# A minibinder at the sheet edge of a universal stress protein

An exposed strand edge offers backbone hydrogen bonds, but a partner must also accommodate the mixture of nonpolar and charged side chains around it. That is the problem at this site on a universal stress protein from Desulfitobacteriaceae.

Target sequence: MFKKILVATDASEYSRRALQTALNLAQKFQAEIVLLFVAYTPEAYWGYNSAYSIQITREEIEERGWLTLGAALEGIDIKNIPLKKKMIQGHPSSVILEEIANENIDLVVMGSHGYGPIAGAVLGSVSQRVLRKATCPVLIVK

Starting binder, 65 residues: ELYIVPSKSPKAYRLEIFNEDGEELVEFNSNDLEIVLAMEDFFIDEFTVDIGQKVYPRLTRLVPQ

A model of the two together, with the target as the first chain:
């Protein structure tokens, strides 16, 4: 069945419910989890805001990413499930799709929303692109 | 009960689980019907036994447009 589950998280309630569902699946199917946070920093935040004297370093982005992964796990019992935390900078849907191959993922689990506001949509743009392009099964938890 | 709809999705099957208010709780997409049926059983058990929430599965066959 499933051996390796990718959970995309931004520590929102949507993604935390997705993580809990993935843990229940991993317990049933004896799978391991890759918990992924994608640090999405558009060029407007990365270096083009230097005209406003506001700049975010790579180290600050990484620090915030590890804090987000910690918040995503706060209060959640992972029991004996093998769980690997990853933080990768880039576009969320592109990174998620690349990690399917890189980590040999056989199930992607994600929340319906996250990584910015999407008004009026049932699914966020990230989850919709992953649904369309993923080569493995995709579970959306709402 | 199996629904059949045209779709641009590369997956053959879509499983949806709804609550009594008609709100969608999960959506699962896969090419493998045995996996889809196992996931249906998993979610019915999780919601009804572990949470005590009555749910309604919908299985859809997605065919190429």
């Amino acid at each position: 069945m499933f051996k390796k589950i990718l959970v995309a998280t931004d520590a929102s309630e949507y993604s935390r419910r997705a993580l809990q569902t993935a843990l229940n699946l991993a317990q049933k199917f004896q799978a391991e989890i890759v918990l992924l946070f994608v640090a999405y920093t558009p060029e407007a935040y990365w270096g083009y805001n230097s005209a406003y004297s506001i700049q975010i370093t790579r180290e600050e982005i990484e620090e915030r990413g590890w804090l987000t992964l910690g918040a995503a796990l706060e209060g959640i019992d992972i029991k004996n499930i093998p769980l690997k935390k990853k933080m990768i900078q880039g576009h969320p849907s592109s990174v998620i799709l690349e990690e399917i191959a890189n980590e040999n993922i056989d199930l992607v689990v994600m929340g319906s929303h996250g990584y910015g506001p999407i008004a009026g949509a049932v699914l966020g743009s990230v989850s919709q692109r992953v649904l369309r392009k993923a080569t493995c099964p995709v579970l959306i938890v709402k | 009960e199996l629904y059949i709809v045209p779709s641009k999705s590369p997956k053959a099957y879509r499983l949806e689980i709804f609550n009594e208010d008609g709100e969608e709780l999960v959506e699962f997409n896969s090419n493998d019907l045995e996996i889809v049926l196992a996931m249906e059983d998993f979610f019915i058990d999780e919601f009804t036994v572990d949470i005590g929430q009555k749910v309604y599965p919908r299985l859809t066959r997605l065919v190429p447009q």

Every structure and binding outcome here comes from prediction, not measurement.

The binder's third strand pairs with the backbone of target Val138, Ile140 and Lys142, while its first helix lies against the target's N-terminus and a nearby helix. Each mutant is made from, and compared with, the working design, meaning the best sequence so far.

## Glutamate 27 to valine

Binder Glu27, in the pairing strand, forms a backbone hydrogen bond with target Ile140 and a salt bridge with Lys142. Valine is predicted to leave the binder holding less tightly. It keeps the backbone bond and touches Ile140, but this apparently cannot offset losing the salt bridge and binder Val26's contact with target Val141.

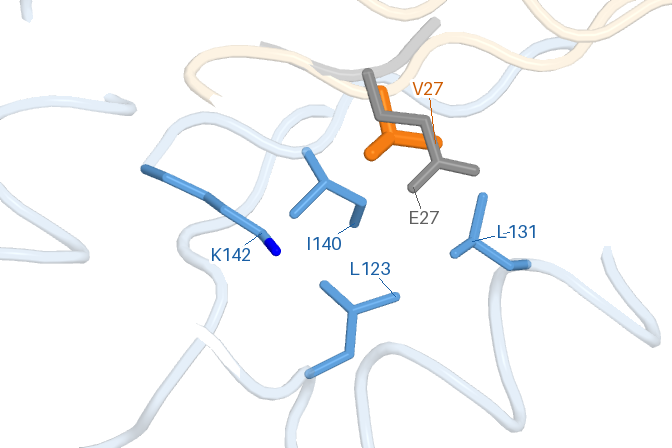
Glutamate 27 (gray) to valine (orange), with target Leu123, Leu131, Ile140 and Lys142 in blue. Only one of the repeated predictions is pictured each time, with dashes for its possible hydrogen bonds; some don't hold up in repeat predictions, and the text doesn't count them.

## Proline 10 to isoleucine

Binder Pro10 sits in a loop against target Arg132. The predicted change with isoleucine is a decrease in binding. Ile10 finds no steady partner, although binder Ser9 now meets target Lys133. Proline's rigid ring may hold the loop in place.

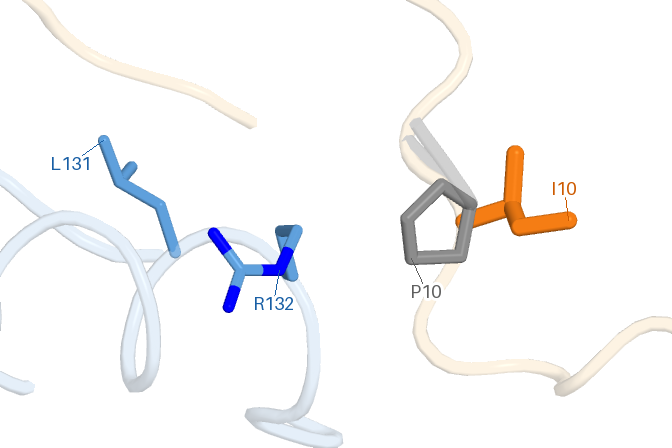
Proline 10 to isoleucine, with target Leu131 and Arg132.

## Serine 30 to tyrosine

Binder Ser30, in the pairing strand, rests on target Pro137. Per the model, tyrosine greatly lowers affinity. The complex cannot be placed reliably, so crowding by the large ring is only a guess.

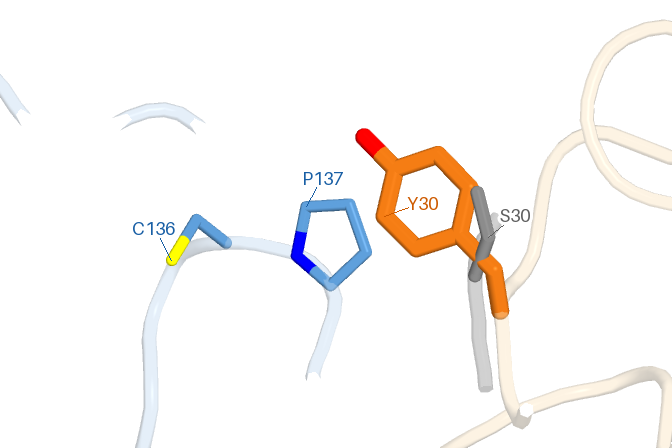
Serine 30 to tyrosine, with target Cys136 and Pro137.

## Asparagine 29 to tyrosine

Binder Asn29 touches target Leu131 and pairs with the Val138 backbone. For the tyrosine mutant, predicted binding improves greatly, and it becomes the working design. Both contacts persist, and binder Lys11 gains a hydrogen bond to the Leu131 backbone. An aromatic ring probably covers the leucine better than a small polar amide does.

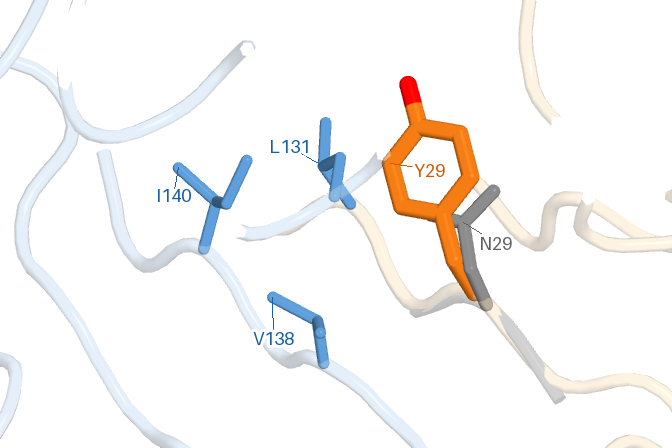
Asparagine 29 to tyrosine, with target Leu131, Val138 and Ile140.

## Leucine 25 to glutamine

Binder Leu25 pairs with target Lys142, backbone to backbone. By the model's reckoning, the glutamine mutant binds about as well as the working design, and it is not kept. The hydrogen bond survives, suggesting that this strand position works mainly through its backbone.

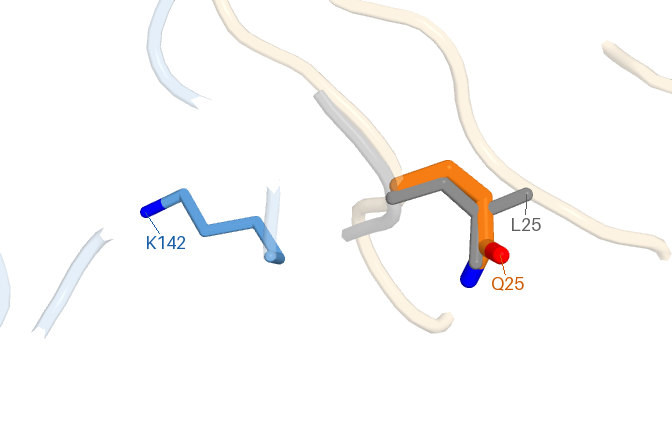
Leucine 25 to glutamine, with target Lys142.

## Glutamate 27 to tryptophan

Binder Glu27 lies against target Lys142 and pairs with its charge. Tryptophan is expected to leave binding far weaker. The ring reaches target Ser112, Ile140 and Lys142, but the salt bridges from binder positions 24 and 27 both disappear. Losing both may explain why it fares worse than valine.

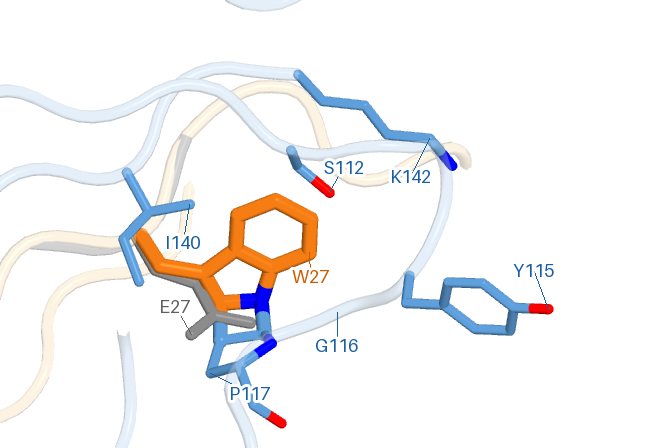
Glutamate 27 to tryptophan, with target Ser112, Ile140 and Lys142.

## Phenylalanine 28 to valine

From the pairing strand, binder Phe28 contacts target Phe2, Leu107, Pro137, Val138 and Leu139. The computed change in binding with valine is negligible, and Phe28 stays. Val28 only grazes Val138 and Leu139, but binder Val26 and Met39 now reach Leu139 and binder Ile35 reaches Pro137, perhaps compensating.

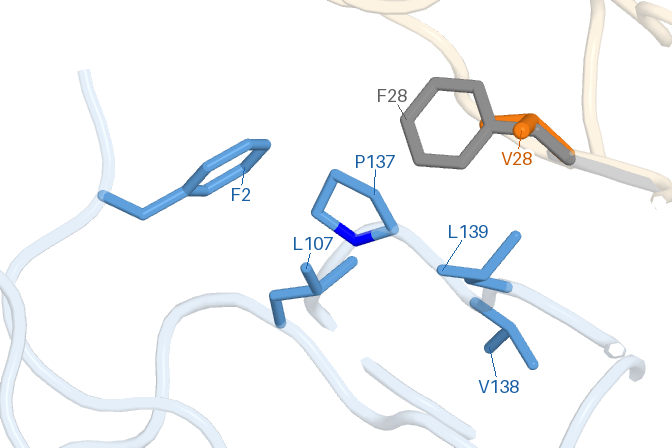
Phenylalanine 28 to valine, with target Phe2, Leu107 and Pro137 through Leu139.

## Phenylalanine 43 to tyrosine

Binder Phe43, on the first helix, sits against target Thr21 and Leu139. Per the model, tyrosine lowers affinity. It makes only glancing contact with either, possibly because its hydroxyl is hard to fit into this largely nonpolar spot.

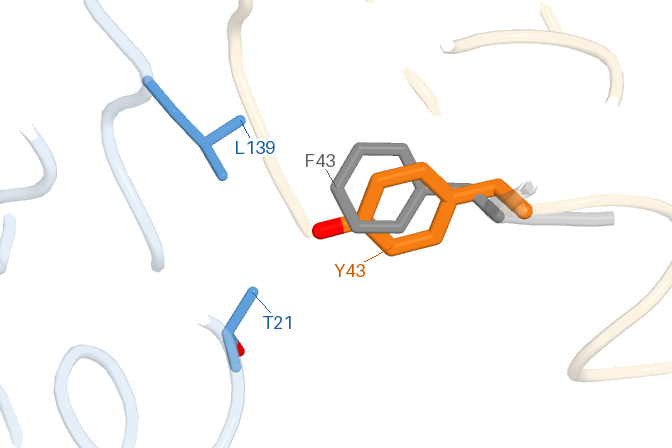
Phenylalanine 43 to tyrosine, with target Thr21 and Leu139.

## Phenylalanine 42 to tyrosine

Binder Phe42 lies along the target helix at Asn24, Leu25 and Lys28. For the tyrosine mutant, predicted binding is about unchanged, so Phe42 stays. The ring still meets Leu25 and Lys28, and these more polar surroundings may accommodate a hydroxyl.

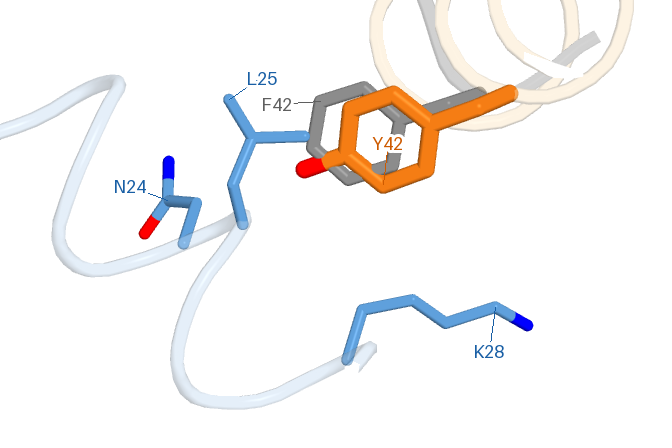
Phenylalanine 42 to tyrosine, with target Asn24, Leu25 and Lys28.

## Glutamate 24 to aspartate

Binder Glu24 forms a salt bridge from its loop to target Lys142. The model rates the aspartate mutant about as good a binder as the working design, and it is not kept. The bridge persists, so the loop apparently tolerates a shorter acid.

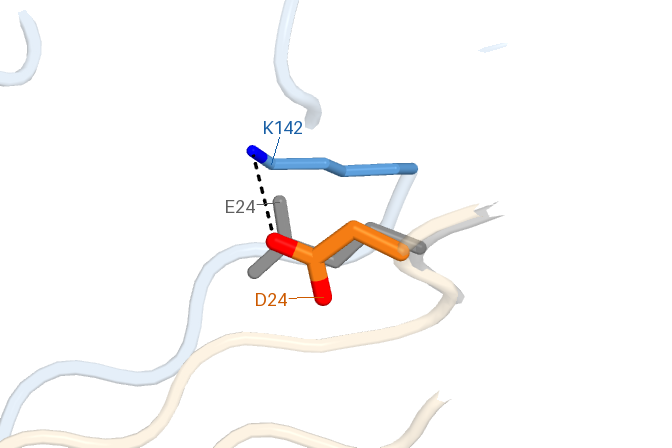
Glutamate 24 to aspartate, with target Lys142.

## Serine 30 to arginine

Binder Ser30 still adjoins target Pro137. Arginine is predicted to leave the binder gripping far less tightly. No trustworthy arrangement emerges, though a long, charged side chain may simply lack room.

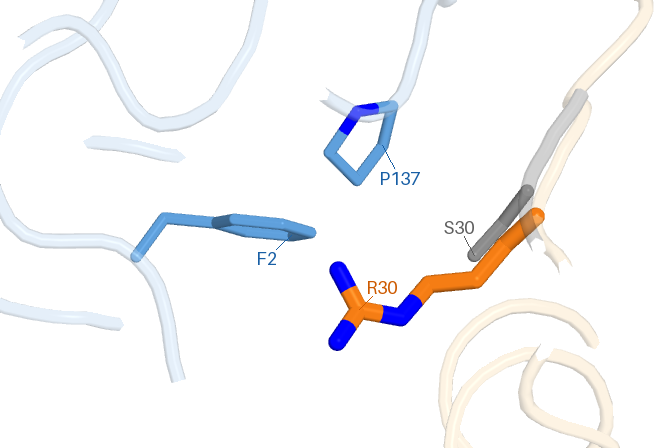
Serine 30 to arginine, with target Phe2 and Pro137.

## Phenylalanine 43 to valine

Binder Phe43 spans Thr21 in the target's helix and Leu139 in its strand. The computed effect of valine is a decrease in binding. Val43 has no lasting target contact, probably because it is too short.

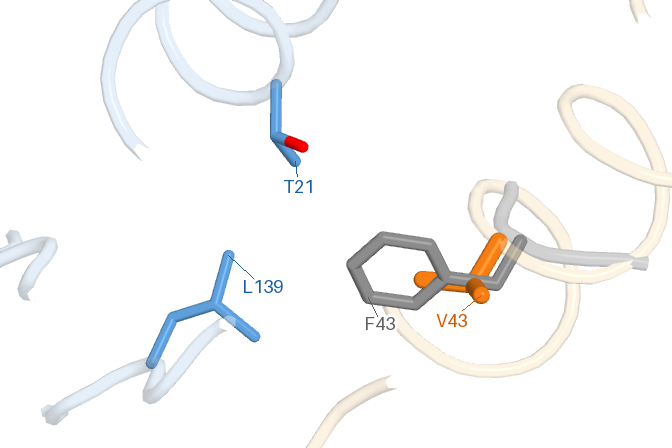
Phenylalanine 43 to valine, with target Thr21 and Leu139.

## Tyrosine 29 to isoleucine

Binder Tyr29 covers target Leu131 and bonds to the Val138 backbone. Per the model, isoleucine sharply lowers affinity. Both contacts remain, but binder Pro10 leaves target Arg132, and binder Lys11 loses its bond to Leu131. Hydrophobicity alone seems insufficient; a ring may also help seat the neighbouring loop.

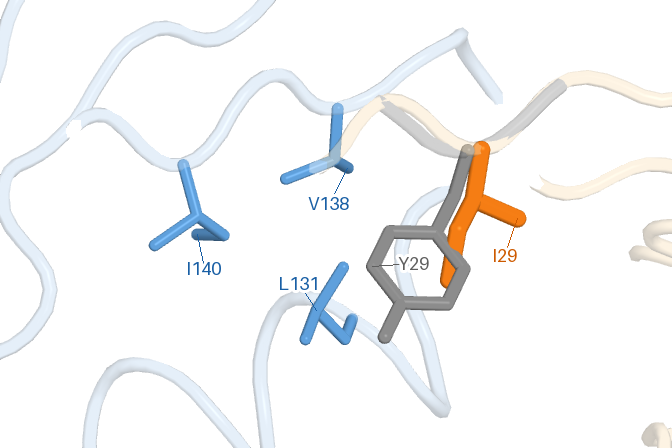
Tyrosine 29 to isoleucine, with target Leu131, Val138 and Ile140.

## Tyrosine 29 to phenylalanine

This mutation removes the hydroxyl from the binder ring resting on target Leu131. Predicted binding stays about the same, and Tyr29 is retained. The contacts are unchanged, which points to the ring as the useful part.

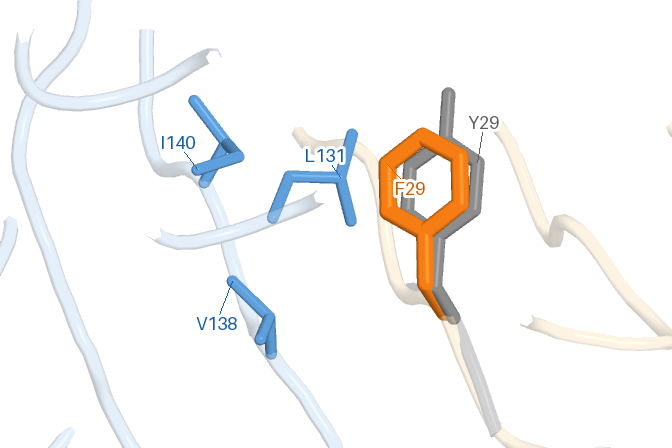
Tyrosine 29 to phenylalanine, with target Leu131, Val138 and Ile140.

## Phenylalanine 43 to arginine

Binder Phe43 presents a nonpolar face to target Thr21 and Leu139. By the model's reckoning, the arginine mutant is a weaker binder than the working design. Arg43 merely brushes Thr21 and loses Leu139, whose hydrocarbon side chain likely suits a charge poorly.

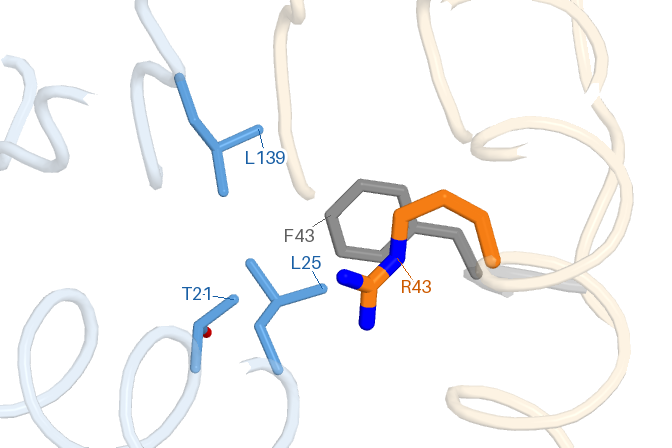
Phenylalanine 43 to arginine, with target Thr21, Leu25 and Leu139.

## Serine 9 to leucine

Binder Ser9, in the loop, has no steady target partner. Leucine is predicted to make binding tighter, and it joins Tyr29 in the working design. Leu9 meets target Leu131 and Arg132, probably extending the nonpolar contact over the leucine and the arginine's aliphatic stem.

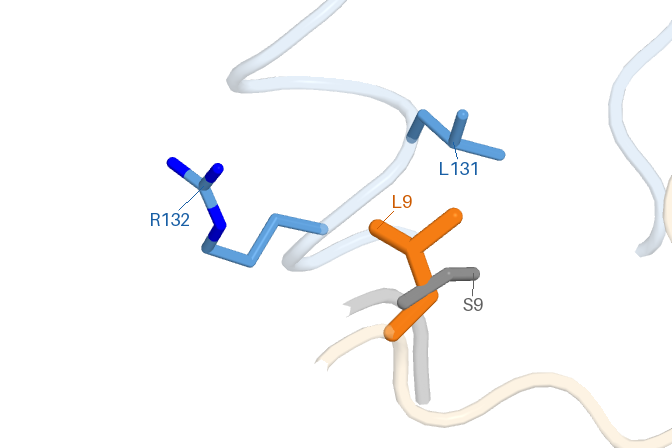
Serine 9 to leucine, with target Leu131 and Arg132.

## Threonine 60 to serine

Binder Thr60, in the fourth strand, lies away from the target. The predicted change in binding with serine is essentially none, and Thr60 stays. Serine makes no steady contact either, which likely explains the result.

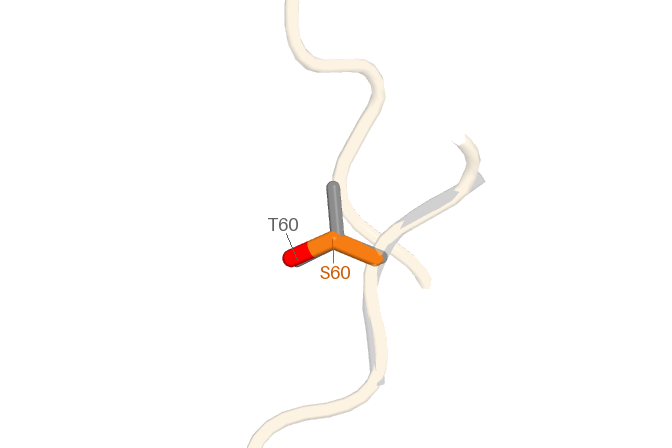
Threonine 60 to serine, with no target residue near enough to draw.

## Serine 30 to tyrosine, alongside Leu9 and Tyr29

Binder Ser30 touches target Pro137 in this working design too. Per the model, tyrosine lowers affinity. The ring contacts target Cys136 and Pro137, but binder Phe28, Ile35 and Phe42 lose target Leu107, Phe2 and Asn24, respectively. Its bulk may push the surrounding interface out of position.

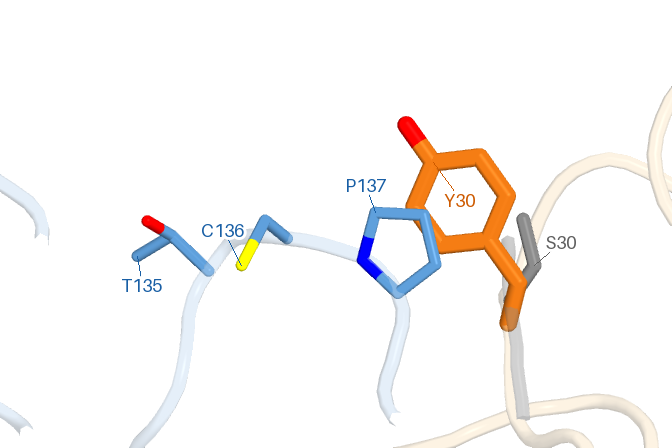
Serine 30 to tyrosine, with target Thr135, Cys136 and Pro137.

## Methionine 39 to asparagine

Binder Met39 reaches from the first helix to target Met1, Phe2 and Leu25. For the asparagine mutant, predicted binding deteriorates greatly. Asn39 keeps only Phe2, and binder Phe43 loses target Thr21. A short polar amide probably cannot fill this hydrophobic space.

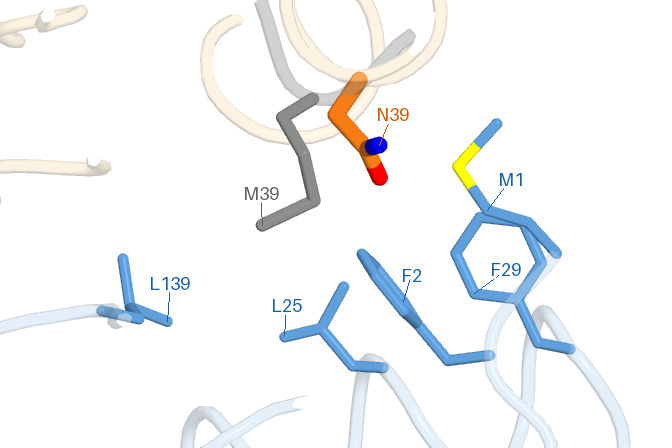
Methionine 39 to asparagine, with target Met1, Phe2 and Leu25.

## The final design

The best design carries asparagine 29 to tyrosine and serine 9 to leucine. Its interface is modelled with confidence, and it is predicted to bind far better than the starting design.

Final sequence: ELYIVPSKLPKAYRLEIFNEDGEELVEFYSNDLEIVLAMEDFFIDEFTVDIGQKVYPRLTRLVPQ

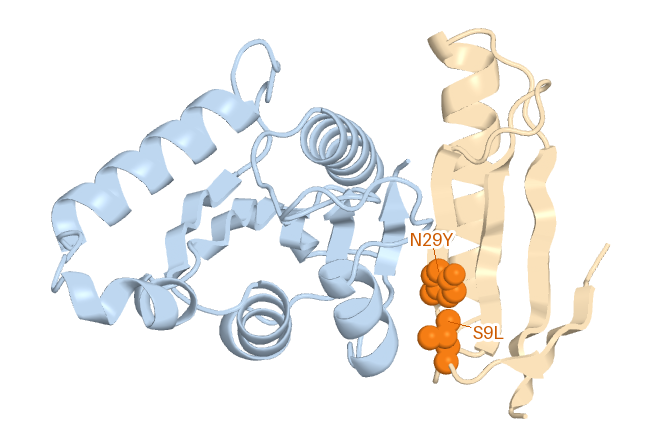
The final complex, with the target pale blue, the binder pale orange, and binder Leu9 and Tyr29 as orange spheres.

## What this target wants from a binder

The predictions favor a strand paired with the target's edge through binder positions 25, 27 and 29, together with nonpolar cover for target Leu131. That cover comes from an aromatic ring at binder position 29, either tyrosine or phenylalanine, and from leucine at 9, with proline retained at 10.

Target Lys142 is best met by acids: glutamate at binder position 27 and either glutamate or aspartate at 24. On the binder's helix, the predictions prefer methionine at 39 and phenylalanine at 43 against the target's nonpolar surface. There is more latitude at 25, 28 and 42, which tolerate glutamine, valine and tyrosine, respectively.

The predictions argue against bulky residues at binder position 30, trading the charge at 27 for hydrophobic contact, isoleucine at 10 or 29, a short polar residue at 39, and a smaller, hydroxylated or positively charged side chain at 43.